Interviewer: The target is an HTH luxR-type domain-containing protein from Burkholderiaceae.

Target sequence: MHVGNSTGRHRPKALPSVHSPPAKASLSARELTIAQLVISGRSSKEIAKALAISPATVRKHRENIFRRVGVHSAVQLSVWWSQP

Starting antibody Fv, numbered sequentially along each chain: VH: EVQLVESGGGVVQPGGSLRLSCAVSGFTVSDYDMHWVRQAPGKGLDWVSLIDAVTGMTYYADSVKGRFTISRDSSKNSLYLQMNSLRTEDTALYYCAKDRPPTPDNDAFGMDIWGQGTMVTVSS VL: DIQMTQSPSSLSASVGDRVTITCRASQSVSSDLNWYQQKPGKAPKLLIYVASRLYSGVPSRFSGSGSGTDFTLTISSLQPEDFATYYCQQSEYLPFTFGPGTKVDIK

The predicted pose of the binder on its target:
């Protein structure tokens, strides 16, 4: 969370901060669907069946989601999804 | 035969509410992503809302968030749009539309079946 | 939100002419761009999806091209039934957004 407004005379240029993960709006419409299914615990095969697409396509979306969000597991993605 | 029939439009004052219905035949409403799209008289197309077939998640244009709710009822094979806190700028012909199914090699969106629309007029 | 623009806003052309309509997105939408045709008093019809794939039943004189931010709809030989307004629509990011439309009048 950004700290509150500072006075103009004592505003440092920037404070060190923890990098925020990307907002959900940075995922594509299809990536949002895939991300929610990954978080619910479905495998790439299960997701492929549910969406009527190939497992290879699901793995590609999953890989792109993980890279874009900056996570390495479904658990990490779930933590990211839970944040405001 | 595949058909979408919208109903529930009418004239309402600002601040009022309406519930639009879309009766679906020829497919099961929960099998496909479903949209609402509107068009003000003499104006262009304006996407309103989507319900995801698989997850049930709902999405809205910024201009209607918090006021409109998309839903579906599999027992009645119907799609709905609950519209609250209506404004004059919501005046439009409202279409329901079915998205195309994805294929193993192509999961792109595209609204391939549309209804005829139902007219909503919001005026004092 | 991704803003879509179309050019021209309207045009008049003769039967048999080649017609080109352009669509531009405010940021890349990859190839997730659709084209719709709407005739007066009728619902829109899907012509092209994923930038260049012709929807079933659409005449082969229609074609689409482009990726990223710049897209084109081409009618190779305009027919009288092509009098309509044409909309592009990006479907890469929610909320989905339409272009303002291009009205094609037949001379």
């Amino acid at each position: 969370m950004h700290v509150g407004n500072s006075t103009g005379r004592h505003r440092p240029k920037a404070l060190p901060s923890v990098h925020s993960p990307p907002a959900k709006a940075s995922l594509s419409a299809r990536e949002l669907t895939i991300a929610q299914l990954v978080i619910s615990g479905r495998s790439s095969k299960e997701i492929a069946k549910a969406l009527a697409i190939s497992p290879a396509t699901v793995r590609k979306h999953r890989e792109n989601i993980f890279r874009r969000v900056g996570v390495h597991s479904a658990v990490q993605l779930s933590v990211w999804w839970s944040q405001p | 035969e595949v058909q979408l029939v919208e109903s529930g439009g009418g004239v309402v004052q600002p601040g009022g509410s309406l519930r639009l219905s879309c009766a679906v035949s020829g497919f099961t409403v929960s099998d496909y992503d479903m949209h609402w799209v509107r068009q003000a008289p003499g104006k262009g197309l304006d996407w309103v809302s989507l319900i995801d077939a698989v997850t049930g998640m709902t999405y809205y244009a910024d201009s209607v968030k918090g006021r409109f709710t998309i839903s579906r009822d599999s027992s009645k094979n119907s799609l709905y749009l609950q519209m609250n806190s209506l404004r004059t700028e919501d005046t439009a012909l409202y279409y329901c539309a079915k998205d195309r199914p994805p294929t193993p090699d192509n999961d792109a969106f595209g609204m391939d079946i549309w209804g005829q629309g139902t007219m909503v007029t919001v005026s004092s | 939100d991704i803003q879509m623009t179309q050019s021209p806003s309207s045009l008049s052309a003769s039967v048999g002419d080649r017609v080109t309509i352009t669509c531009r997105a405010s940021q890349s939408v990859s190839s997730d761009l659709n084209w719709y045709q709407q005739k007066p008093g009728k619902a829109p019809k899907l012509l092209i999806y994923v930038a260049s794939r012709l929807y079933s039943g659409v005449p082969s004189r229609f074609s689409g091209s482009g990726s990223g931010t710049d897209f084109t709809l081409t009618i190779s030989s305009l027919q009288p039934e092509d009098f309509a307004t044409y909309y592009c629509q990006q479907s890469e990011y929610l909320p989905f957004t339409f272009g303002p439309g291009t009205k094609v009048d037949i001379k």

Designer: Every structure and effect here comes from comparing computed models, and none is measured.

Interviewer: What does VL p.Leu94Phe do in CDR-L3?

Designer: It is predicted to boost binding, and this variant becomes the running best. Leucine rests against target Ala29, while phenylalanine keeps that contact and also reaches target Leu32. The larger ring probably helps by covering more of this hydrophobic patch.

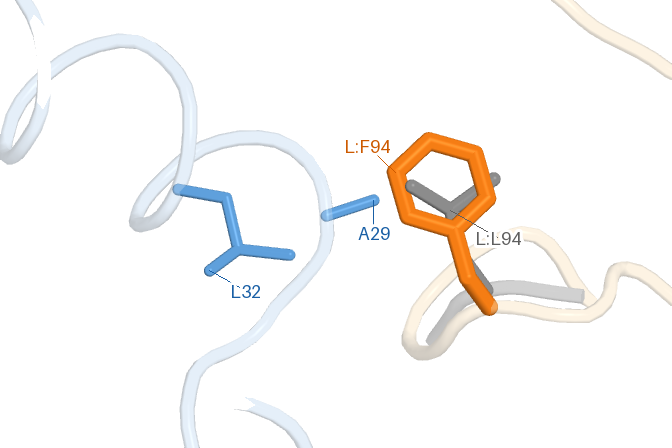
VL p.Leu94Phe, with the old side chain in gray, the new one in orange, and target Ala29 and Leu32 in blue. Here and below, any dashes link polar atoms that lie close in one sampled model; a bond that most other predictions lack is treated as absent in the text.

Interviewer: How about VH p.Val54Tyr in CDR-H2?

Designer: Computed binding goes down against the running best, so valine stays. Both residues contact target Leu37, Ala50 and Leu51, and tyrosine adds a hydrogen bond to target Arg42. However, the antibody shifts on the target, suggesting that accommodating the ring costs more than the bond returns.

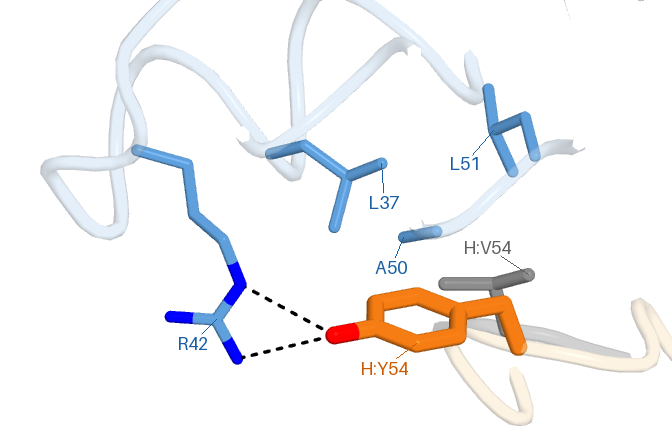
VH p.Val54Tyr beside target Leu37, Arg42, Ala50 and Leu51.

Interviewer: And VH p.Tyr59Ile, in the same loop?

Designer: That is expected to reduce affinity and is dropped. Tyrosine lies against target Leu32, whereas isoleucine makes no lasting contact with the target. Although hydrophobic, it seems too short to span the gap.

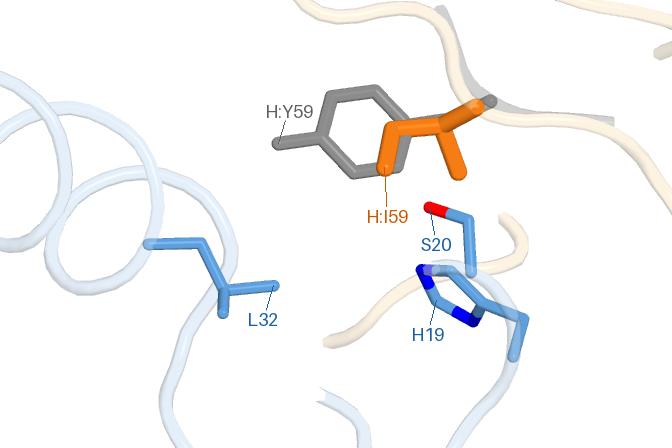
VH p.Tyr59Ile with target His19, Ser20 and Leu32.

Interviewer: What happens with VL p.Phe94Val?

Designer: Computed binding goes down sharply, so phenylalanine remains. Its ring covers target Ala29 and Leu32, but with valine the antibody cannot be placed reliably, leaving no new contacts to interpret. The order of phenylalanine, leucine and then valine suggests that reach matters here.

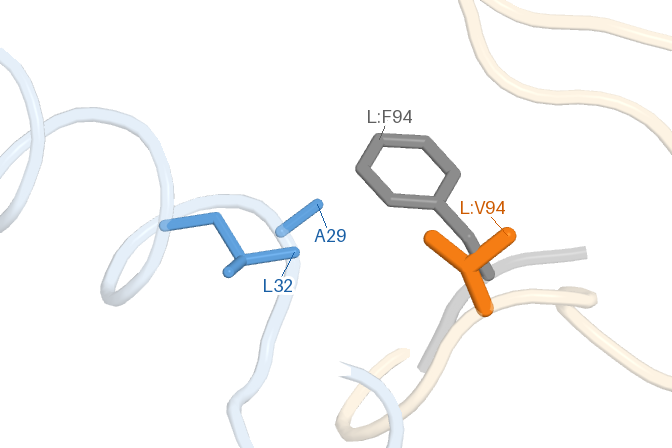
VL p.Phe94Val near target Ala29 and Leu32.

Interviewer: What about VH p.Asp52Asn in CDR-H2?

Designer: Predicted binding is about the same, and aspartate is retained. Asparagine preserves the hydrogen bond to target Thr33 but loses the packing against it. Elsewhere, the salt bridge from VH Asp107 to target Arg30 disappears. Neither that bridge nor the charge at VH position 52 appears essential.

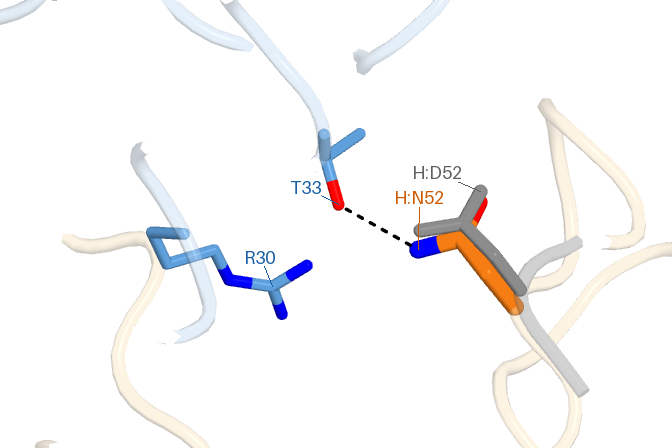
VH p.Asp52Asn with target Arg30 and Thr33.

Interviewer: In CDR-H3, how does VH p.Ala108Asp fare?

Designer: It is predicted to diminish binding, so alanine stays. Either residue only grazes target Arg30, but with the change, neighbouring VH Asp107 loses both its backbone hydrogen bond and its salt bridge to that arginine. Adjacent negative charges may unsettle the loop, even with a positive target residue nearby.

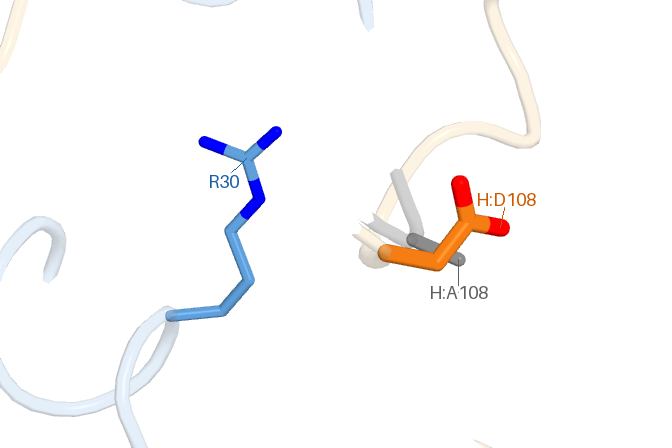
VH p.Ala108Asp beside target Arg30.

Interviewer: And next door, VH p.Phe109Trp?

Designer: This is expected to reduce affinity and is not kept. Tryptophan meets target Ala29 and Arg30 as phenylalanine does, but VH Asp33 in CDR-H1 loses its salt bridge to that arginine. The bulkier ring may disturb the arrangement around it.

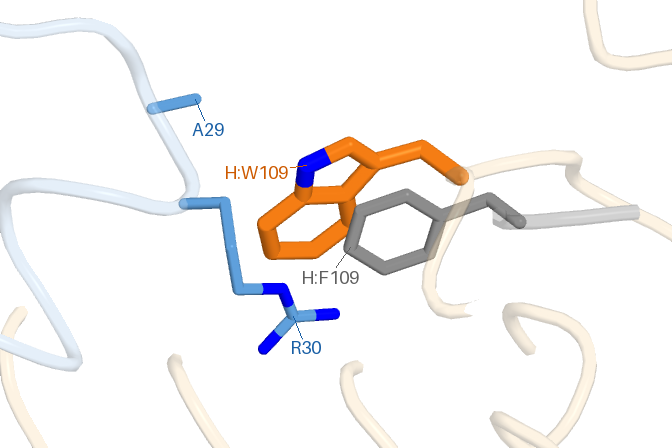
VH p.Phe109Trp with target Ala29 and Arg30.

Interviewer: What comes of reversing a charge in CDR-L3 with VL p.Glu92Lys?

Designer: Computed binding goes up, and the change joins VL p.Leu94Phe in the running best. The main-chain hydrogen bond to target Ala29 persists while contact with target Ser28 is lost, so the contacts do not explain the gain. A longer-range electrostatic effect is possible, but lysine shows no charged partner.

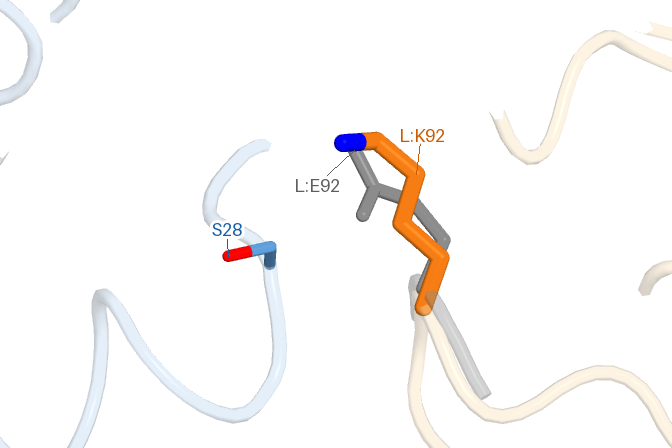
VL p.Glu92Lys next to target Ser28.

Interviewer: What about its neighbour, with VL p.Tyr93Glu?

Designer: That is predicted to diminish binding greatly, and tyrosine stays. The ring lies along target Leu27 and Ser28, in a loop, while the glutamate variant yields no trustworthy arrangement of the complex. Trading a broad aromatic surface for a charge plausibly removes important packing.

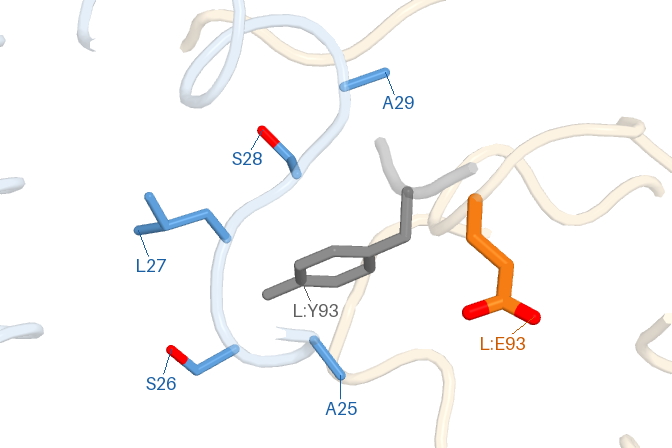
VL p.Tyr93Glu alongside target Ala25 through Ala29.

Interviewer: How does VH p.Pro102Glu do in CDR-H3?

Designer: It is expected to reduce affinity substantially, so it is discarded. Proline only brushes target Arg30, Leu51, Ala52 and Ile53, and with glutamate the antibody's placement is too uncertain to read. Proline may hold the loop in shape, and a charge may also sit poorly beside these mostly nonpolar residues.

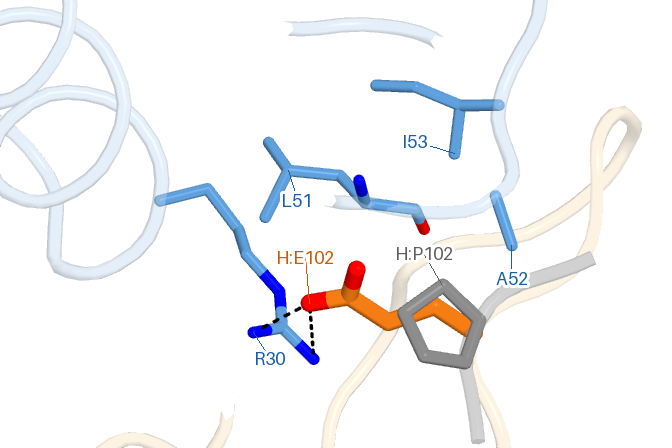
VH p.Pro102Glu near target Arg30, Leu51, Ala52 and Ile53.

Interviewer: And VH p.Asp107Gln, further along that loop?

Designer: Computed binding holds roughly steady, and the running best is unchanged. Aspartate lies against target Arg30, forms a salt bridge with it and hydrogen-bonds to target His61. Glutamine gives these up, keeps the backbone hydrogen bond to the arginine and gains contact with target Ile53. The new packing may offset the losses, or those polar contacts may be worth little.

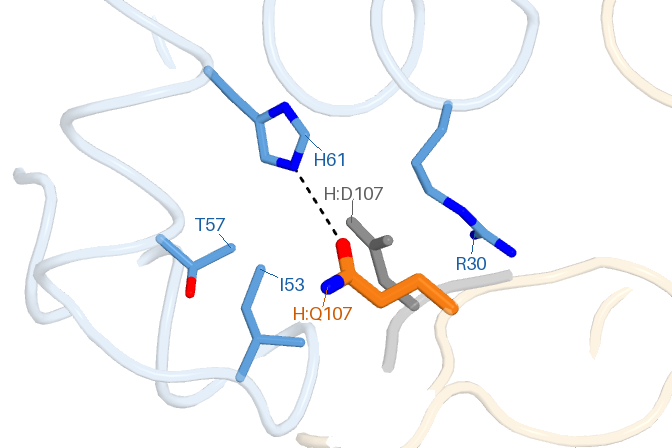
VH p.Asp107Gln with target Arg30, Ile53, Thr57 and His61.

Interviewer: What does VH p.Pro102Val give?

Designer: Computed binding goes down, so proline remains. Valine makes the same glancing contacts with target Arg30, Leu51, Ala52 and Ile53. VH Asp107 loses its salt bridge, but other variants tolerate that loss. Since even a nonpolar replacement falls short, proline's constraint on the backbone is the likelier explanation.

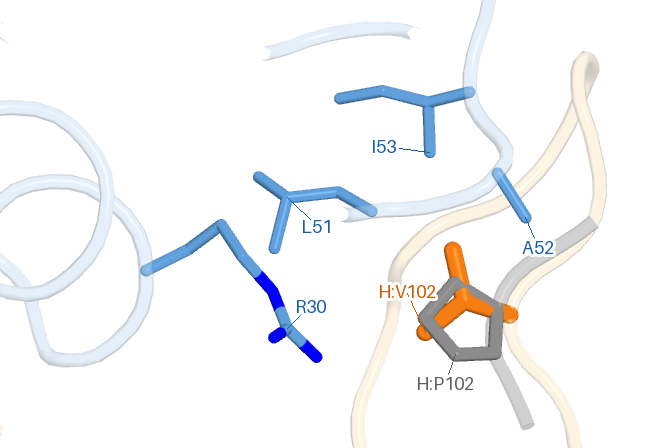
VH p.Pro102Val beside target Arg30, Leu51, Ala52 and Ile53.

Interviewer: How about VH p.Phe109Leu?

Designer: It is predicted to diminish binding and is set aside. Phenylalanine presses against target Ala29 and Arg30, whereas leucine merely skims the alanine, and VH Asp33 loses its salt bridge to the arginine. New contacts from VH Asp107 to target Ile53 and from VL Lys92 to target Ser28 apparently fail to compensate.

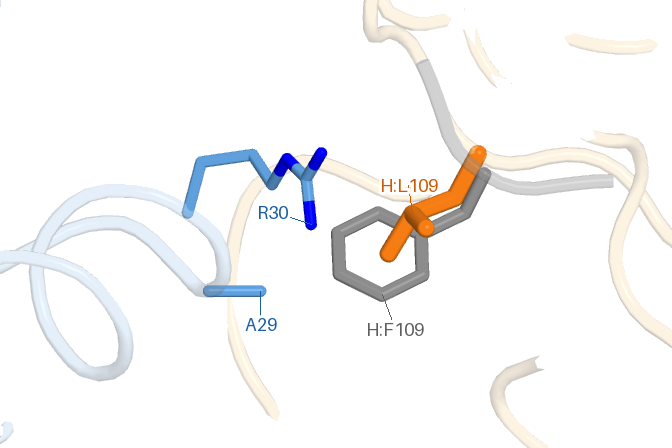
VH p.Phe109Leu near target Ala29 and Arg30.

Interviewer: And VH p.Phe109Met?

Designer: That is expected to reduce affinity, so phenylalanine stays. Methionine keeps contact with target Arg30 but loses target Ala29. The VH Asp33 salt bridge survives, so its loss cannot explain every setback here. Phenylalanine's size and flat shape seem to let it meet both target residues without disturbing that bridge.

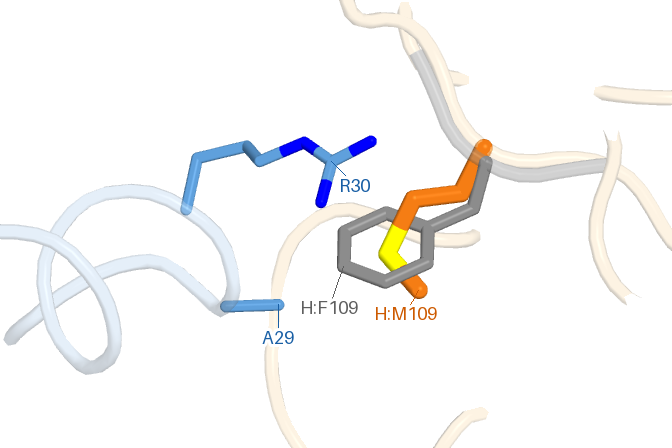
VH p.Phe109Met with target Ala29 and Arg30.

Interviewer: What happens with VH p.Asp107Phe?

Designer: It is expected to enhance affinity and enters the running best. The salt bridge to target Arg30 and hydrogen bond to target His61 go, while the backbone bond to the arginine remains. The ring nestles among target Arg30, Thr33, Ile34, Leu51, Ile53 and His61, suggesting a largely hydrophobic pocket that aspartate and glutamine leave underfilled.

Elsewhere, the VH Pro104 backbone gains hydrogen bonds to target Ser54 and Thr57, VL Lys92 gains contact with target Ser28, and VH Asp52 loses its packing against target Thr33.

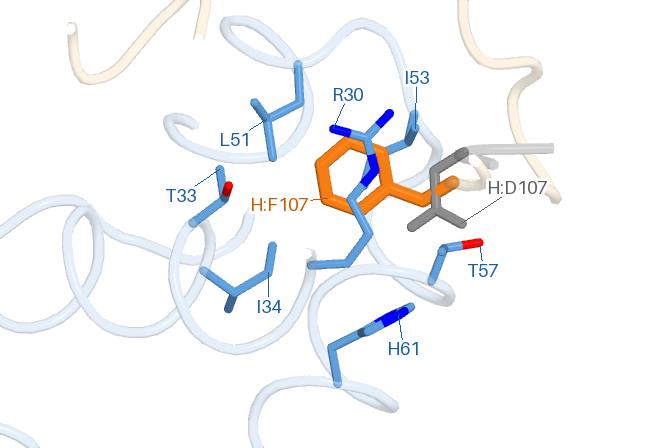
VH p.Asp107Phe among target Arg30, Thr33, Ile34, Leu51, Ile53, Thr57 and His61.

Interviewer: Which design is best overall?

Designer: The one carrying VL p.Leu94Phe + VL p.Glu92Lys + VH p.Asp107Phe. Together, these changes are predicted to boost binding greatly over the start, with moderate confidence in the modelled interface.

Final sequence: VH: EVQLVESGGGVVQPGGSLRLSCAVSGFTVSDYDMHWVRQAPGKGLDWVSLIDAVTGMTYYADSVKGRFTISRDSSKNSLYLQMNSLRTEDTALYYCAKDRPPTPDNFAFGMDIWGQGTMVTVSS VL: DIQMTQSPSSLSASVGDRVTITCRASQSVSSDLNWYQQKPGKAPKLLIYVASRLYSGVPSRFSGSGSGTDFTLTISSLQPEDFATYYCQQSKYFPFTFGPGTKVDIK

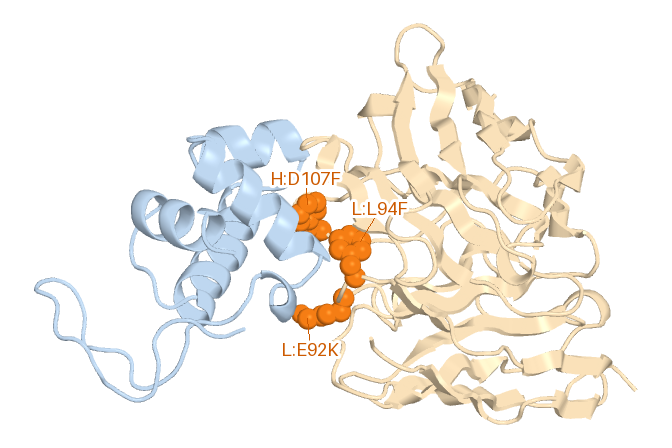
The final complex, with the target in pale blue, the binder in pale orange and the changed side chains as orange spheres.

Interviewer: So what does this target want from a binder?

Designer: The predictions favor aromatic packing around the target helix bearing Ala29, Arg30 and Leu32. That means phenylalanine at VH 107, VH 109 and VL 94, and tyrosine at VH 59, with VL Tyr93 covering the adjoining target loop. They also favor compact valine at VH 54, proline at VH 102 and, for unclear reasons, lysine over glutamate at VL 92.

Among polar contacts, the best model keeps the salt bridge from VH Asp33 to target Arg30 and the backbone bonds from VH Pro104, though neither position is varied. Aspartate or asparagine at VH 52 can supply the hydrogen bond to target Thr33.

The predictions disfavor shrinking the aromatics at VH 59, VH 109 or VL 94, adding bulk at VH 54 or VH 109, and placing acids at VL 93, VH 102 or VH 108. Although target Arg30 is central to the site, a well-fitted ring beside it is predicted to serve better than extra negative charge.